Side-chain replacements in a nanobody against a plant ribosomal protein

The target is a ribosomal protein L18e/L15P domain-containing protein from Mesangiospermae: MVAKDRYVHEAIFTGCFLFKTIIHAKVMHRGTSKVISVASTNSKDLRYSLTSLVDNDACRVIGNLIAERCKDADVFAMCFEPKKNERIEGRLGIVLDTIRENGIMFV

The starting binder is a nanobody of 117 residues: QLQLVESGGGLVQAGGSLRLSCTASGSIKNMGWFRQGPGKEREFVASIRWERDGPYYVDSVKGRFTISRDNAKNTLYLQMNSLKSEDTAVYYCAAESSPPGLVVIHWGKGTRVTVSS

Predicted starting complex, target first:
Amino acid sequence: MVAKDRYVHEAIFTGCFLFKTIIHAKVMHRGTSKVISVASTNSKDLRYSLTSLVDNDACRVIGNLIAERCKDADVFAMCFEPKKNERIEGRLGIVLDTIRENGIMFV
Amino acid sequence: QLQLVESGGGLVQAGGSLRLSCTASGSIKNMGWFRQGPGKEREFVASIRWERDGPYYVDSVKGRFTISRDNAKNTLYLQMNSLKSEDTAVYYCAAESSPPGLVVIHWGKGTRVTVSS
């Protein structure tokens, strides 16, 4: 009875890749591995308009873009499966919180 | 801790209407409805948030379903009009806990909706 309650959503937030100089975030469809949404501070739209490509404000910009692009693809819910010992804090937390604040449900 | 209790499900003729309710035991920012039809995966139906744009609906219910909330009663509603047989499903209320940086979803036990021809 208990194990039947587990829900696995088709869309997966695969994580933030917090590189030395940029931030990259991606959402993929679980079954097809198709990319639903991607955002990077190294894109030409962002790399010359941001004061920093790796600070908290950059994280908020990335979260907003991910959410906007998911909604454009008719995706309003997704899951996130943290890696072993990965804590949802710091810059990753800001990205996830920003996505949530834009109305995306994490399931 | 956080508890979600759905009600309002039942048997209804195609073309009819039902209103689902979900009462939360605490204040919640993001809430939504999901459903699971016979032999199908659970799917998103609609969501609403208190701070930003919305509500949001899956394409198959746009124009027929309306999500709303009553903050005084901590209650989420789904008004379902022009019901079709494909709307037959168990409907689940879902809510996110508020703490930043913690991704936690809470599910109700579901309420059954059967649409007959």

Residues are numbered sequentially along each chain, not by an antibody scheme. The site combines the target's helical residues Lys71, Arg100, Glu101 and Asn102 with loops carrying Asp74, Phe76, Ala77 and the largely hydrophobic tail from Gly103 to Val107. All structures and outcomes here are predictions about the interface, with no experiment behind them.

1. The first design makes the replacements E51K+G101V in the starting binder. Glu51 has no stable target contact, while the Gly101 backbone hydrogen-bonds to target Asp97. The predicted effect is negative, and the starting design stays. The model cannot place the variant reliably. Valine may restrict a backbone shape that glycine allows, but the charge reversal could also be responsible.

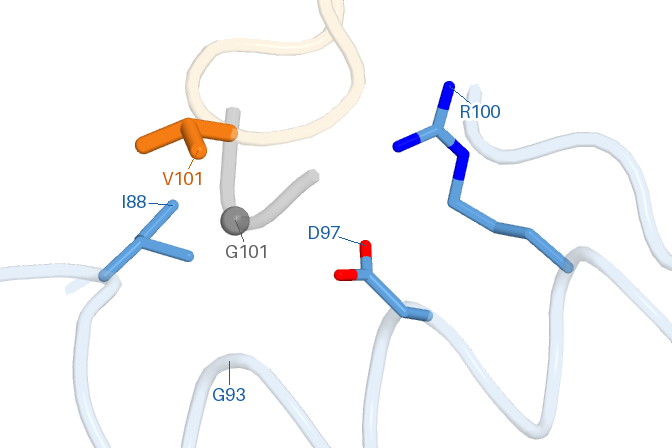
G101V near target Ile88, Gly93, Asp97 and Arg100, with the old side chain gray, the new one orange and target residues blue. Dashes in these pictures mark polar contacts in a single prediction; a bond that most other predictions lack is treated as absent in the text.

2. N30T replaces an asparagine that hydrogen-bonds to the backbone of target Arg100. The predicted effect is positive, making this the best design so far. Thr30 rests against target Met105, and binder Phe44, Arg49 and Tyr56 gain contacts with target Ala77, Glu101 and Asn102, respectively. Threonine's methyl group probably suits the nonpolar methionine better than an amide does.

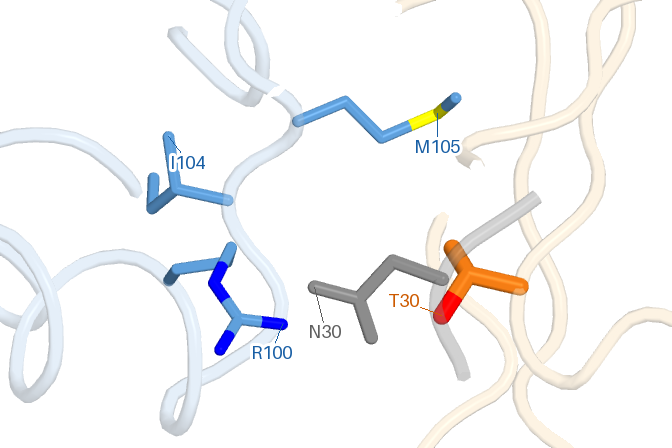
N30T with target Arg100, Ile104 and Met105.

3. I28P+R52D is built on the N30T design. Ile28 makes no lasting target contact, and Arg52 only grazes target Glu101. The pair has a strongly negative predicted effect and is dropped. No dependable complex emerges. Aspartate may be repelled by that glutamate, or proline may distort the binder's loop.

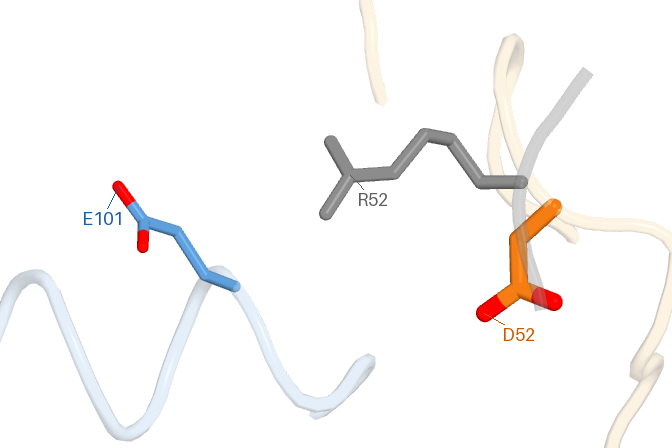
R52D beside target Glu101.

4. G32F puts an aromatic ring where glycine lightly brushes target Met105. In the prediction, the effect is strongly negative, so Gly32 stays. The binder's placement becomes uncertain. Because glycine already reaches the target without a side chain, there is probably no room for a ring.

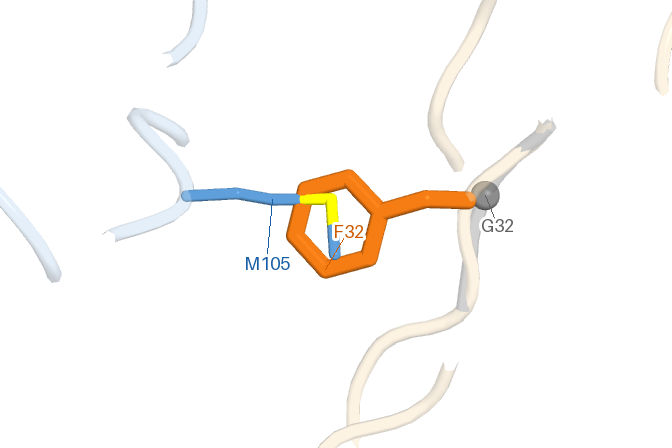
G32F overlaid on the earlier design's pose, with target Met105.

5. S47V+R52W changes a serine lying against target Met105 and the arginine at the edge of target Glu101. The predicted effect is negative and large, and neither replacement is kept. The model offers no trustworthy arrangement. Branched valine may crowd the methionine, or tryptophan may fit poorly where a flexible positive side chain faces an acid.

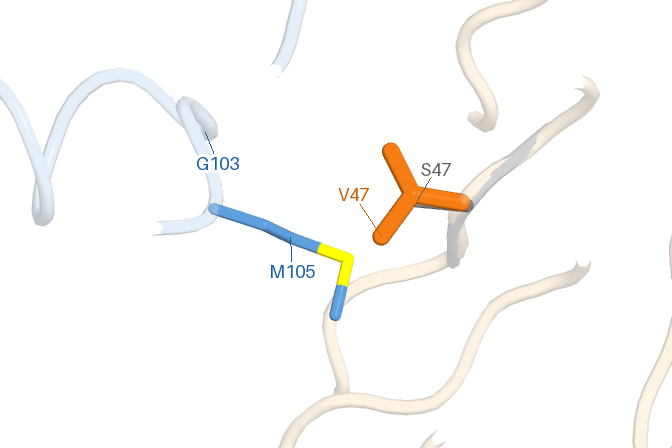
S47V overlaid on the earlier design's pose, with target Gly103 and Met105.

6. T30W+R49K alters two contacting residues. Thr30 touches target Met105, while Arg49 lies against target Glu101 and Gly103 and hydrogen-bonds to the Glu101 backbone. A strongly negative predicted effect follows, and the design is set aside without a reliable pose. Tryptophan may be too bulky beside the methionine, and lysine keeps the charge but lacks arginine's flat array of hydrogen-bond donors.

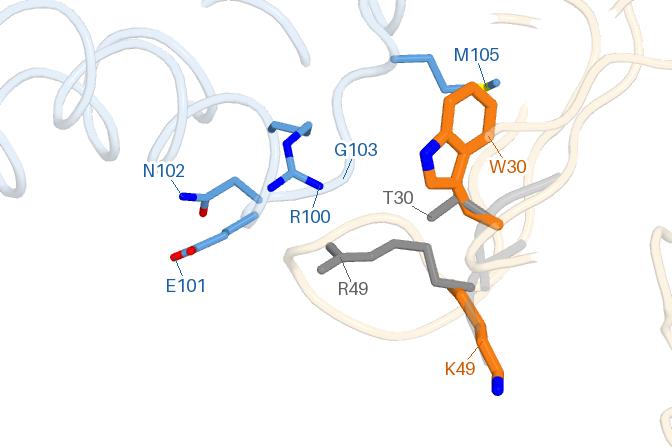
T30W+R49K overlaid on the earlier design's pose, with target Arg100, Glu101, Asn102, Gly103 and Met105.

7. D53Y replaces an aspartate in marginal contact with target Lys71, Glu101 and Asn102. Its predicted effect is strongly negative, so Asp53 remains. The variant has no well-defined position on the target, and such faint contacts explain little. Losing a negative charge near the lysine, or adding bulk there, may be the cause.

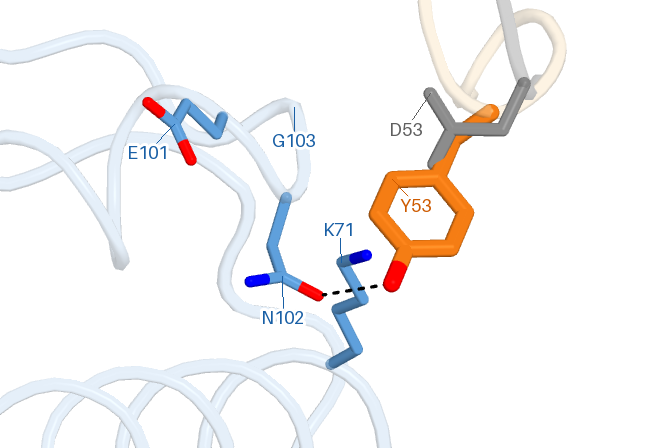
D53Y with target Lys71, Glu101, Asn102 and Gly103.

8. G32Y+S98D changes the glycine skimming target Met105 and a serine that hydrogen-bonds to target Arg100. Together they have a large negative predicted effect, and the design is dropped. No convincing complex forms in the model. The resemblance to G32F suggests crowding at binder position 32, though this pair does not isolate it.

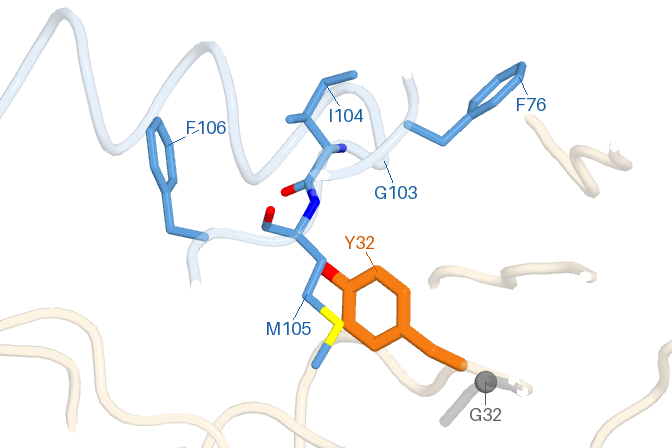
G32Y with target Phe76, Gly103, Ile104, Met105 and Phe106.

9. Y56W+S98D pairs the same serine replacement with a change of ring. Tyr56 lies against target Lys71, Phe76 and Gly103, hydrogen-bonding to that lysine and the target's Asn102 backbone. Here the predicted effect is positive, and both replacements join N30T in the best design so far. Trp56 covers those four residues without the hydrogen bonds, Asp98 just reaches target Arg100, and binder Arg49 loses its bond to the target's Glu101 backbone. Broader packing or attraction between aspartate and arginine could explain the gain. Since S98D is tolerated here, G32Y is the likelier problem in design 8.

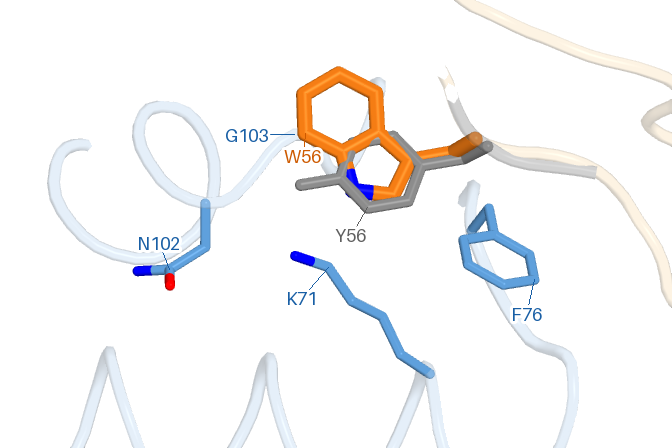
Y56W with target Lys71, Phe76, Asn102 and Gly103.

10. E96A shortens a glutamate with three target contacts: a salt bridge to Arg100, packing against Met105 and a hydrogen bond to the Phe106 backbone. The predicted effect is strongly negative, and Glu96 is retained. The variant cannot be positioned with confidence. Alanine presumably lacks the reach and polarity to occupy the space beside the target's arginine.

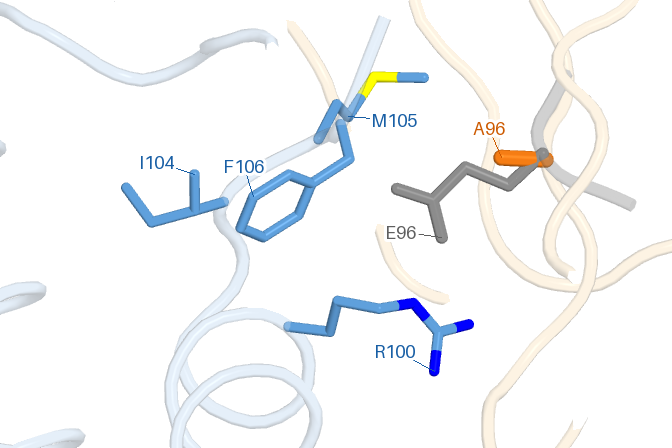
E96A overlaid on the earlier design's pose, with target Arg100, Ile104, Met105 and Phe106.

11. I105E puts an acid in place of an isoleucine resting on target Val107. With a positive predicted effect, it is carried into the best design so far. Glu105 has no persistent target contact, but binder Pro100 and Leu102 now meet target Arg100 and Leu96, respectively, and binder Arg49 hydrogen-bonds to the Arg100 backbone. Binder Glu96 gives up its salt bridge and hydrogen bond, so neither appears essential. The benefit may be indirect, coming from the binder's loop settling differently.

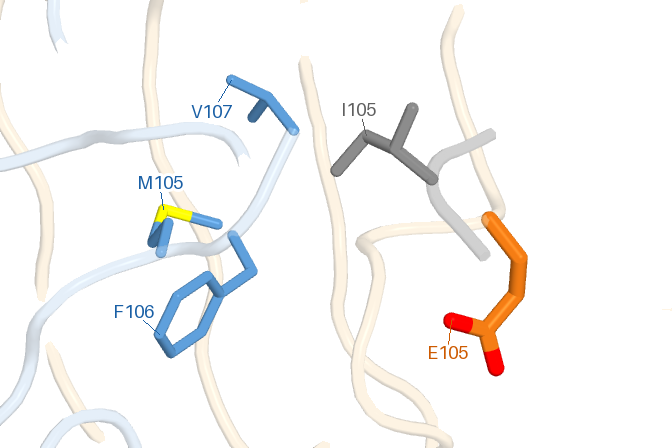
I105E with target Met105, Phe106 and Val107.

12. W56Y restores tyrosine where tryptophan contacts target Lys71, Phe76 and Gly103. The predicted effect is neutral, and Trp56 stays. Tyr56 hydrogen-bonds to the lysine and still meets the phenylalanine. Binder Asp53 and Glu96 gain salt bridges to target Lys71 and Arg100, while binder Arg49 loses a hydrogen bond. Either ring seems adequate, which hints that S98D contributes to the gain in design 9, although the background now differs.

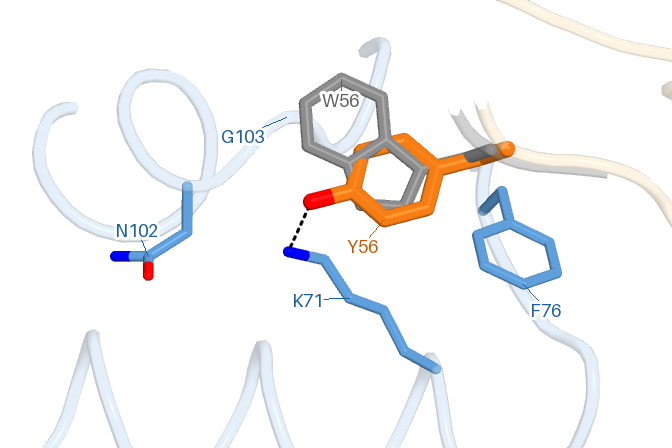
W56Y with target Lys71, Phe76, Asn102 and Gly103.

13. K29Y replaces a lysine that only brushes target Arg100. The prediction is essentially unchanged, and the replacement is not adopted. Tyr29 grazes target Arg100 and Glu101, while binder Leu102 and Val103 gain packing and binder Arg49 loses contacts. This position is probably too peripheral for the exchange to matter much.

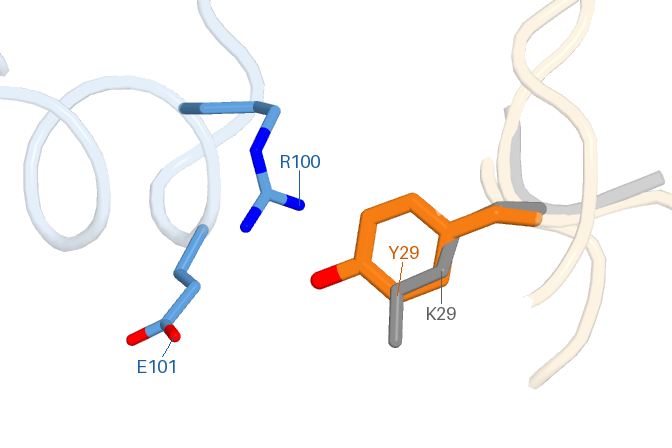
K29Y beside target Arg100 and Glu101.

14. E96A+V104T changes the glutamate now lying against target Arg100, and a valine that contacts target Met105 and Val107 while pairing backbone to backbone with target Phe106. The predicted effect is negative by a wide margin, and neither is kept. The binder shifts, leaving Ala96 scarcely touching target Met105 and Thr104 without a stable partner. Binder Asp59 also loses its contacts with target Asp74. E96A is damaging alone in design 10, so any added cost of polar threonine is uncertain.

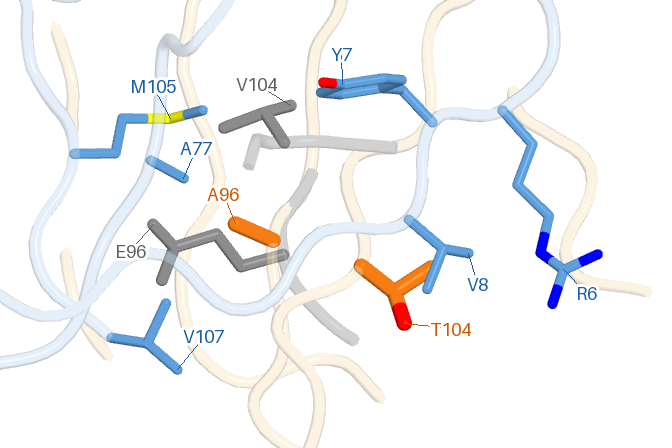
E96A+V104T with the earlier binder overlaid on the variant's pose, showing target Arg6, Tyr7, Val8, Ala77, Met105 and Val107.

15. E96V+L102I replaces the same glutamate and a leucine nestled against target Leu96 and Phe106. This design is dropped for a strongly negative predicted effect. The binder sits in a different orientation, with Val96 on target Val107 and the Ile102 backbone hydrogen-bonded to target His29. Losing the long acidic side chain is a plausible cause, as with alanine, but L102I may contribute.

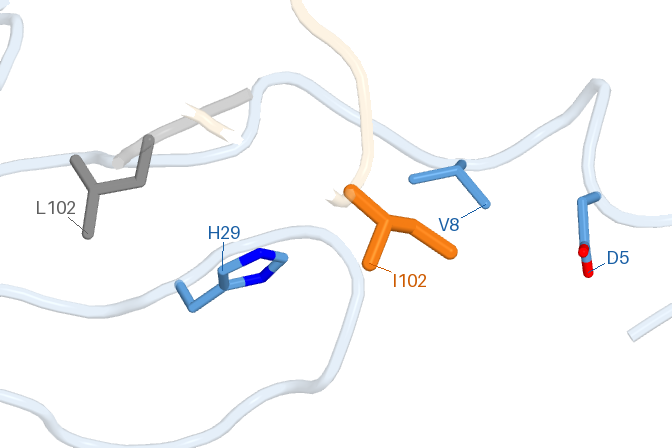
L102I with the earlier binder overlaid on the variant's pose, showing target Asp5, Val8 and His29.

16. R49E+V104I reverses one charge and enlarges the valine on the target's tail. Arg49 hydrogen-bonds to the backbones of target Arg100 and Glu101, despite lying near the former's positive charge. The predicted effect is strongly negative, so the best design so far stands. Glu49 makes only glancing contacts, while Ile104 keeps target Met105 and the Phe106 backbone bond but loses Val107. Binder Glu96 regains its salt bridge. R49E is the likelier cause, since glutamate cannot donate hydrogen bonds to backbone carbonyls and may repel target Glu101, but neither replacement is tested alone.

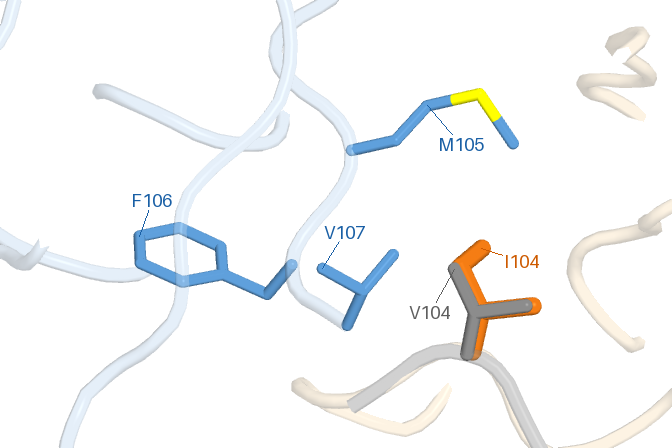
V104I with target Met105, Phe106 and Val107.

The best design overall is design 11, carrying N30T+Y56W+S98D+I105E. Its interface is confidently modelled, and it ranks far above the start: QLQLVESGGGLVQAGGSLRLSCTASGSIKTMGWFRQGPGKEREFVASIRWERDGPWYVDSVKGRFTISRDNAKNTLYLQMNSLKSEDTAVYYCAAESDPPGLVVEHWGKGTRVTVSS

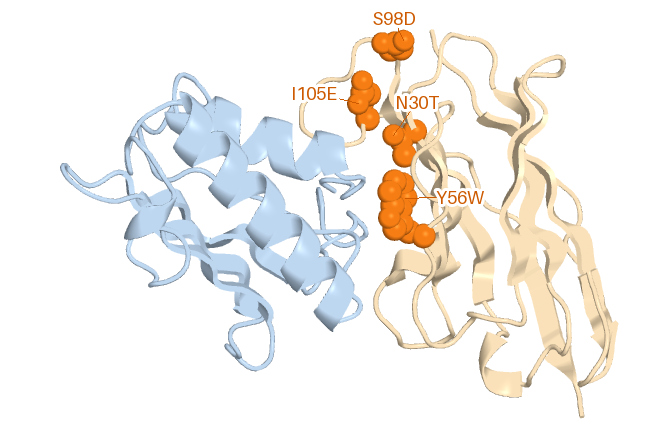
The final complex, with the target pale blue, the binder pale orange and side chains that differ from the start as orange spheres.

The predictions favor a binder that covers the target's hydrophobic tail with closely fitting side chains. Binder Thr30, Phe34 and Val104 surround target Met105, binder Val103 and Trp107 meet target Val107, and binder Leu102 contacts target Leu96 and Phe106. Binder Val104 also pairs with the tail's backbone. Target Phe76 takes aromatic partners: binder Phe44 and either tryptophan or tyrosine at position 56.

Along the target's polar helix, the predictions favor binder Arg49 as a donor to backbone carbonyls and binder Glu96 beside target Arg100. They also prefer glutamate to isoleucine at binder position 105, and accept aspartate at 98. They disfavor a ring at binder position 32, tyrosine at 53 and shortening of Glu96. Replacing binder Ser47, Arg49 or Arg52, or putting tryptophan at position 30, also looks risky, although that evidence comes only from paired replacements.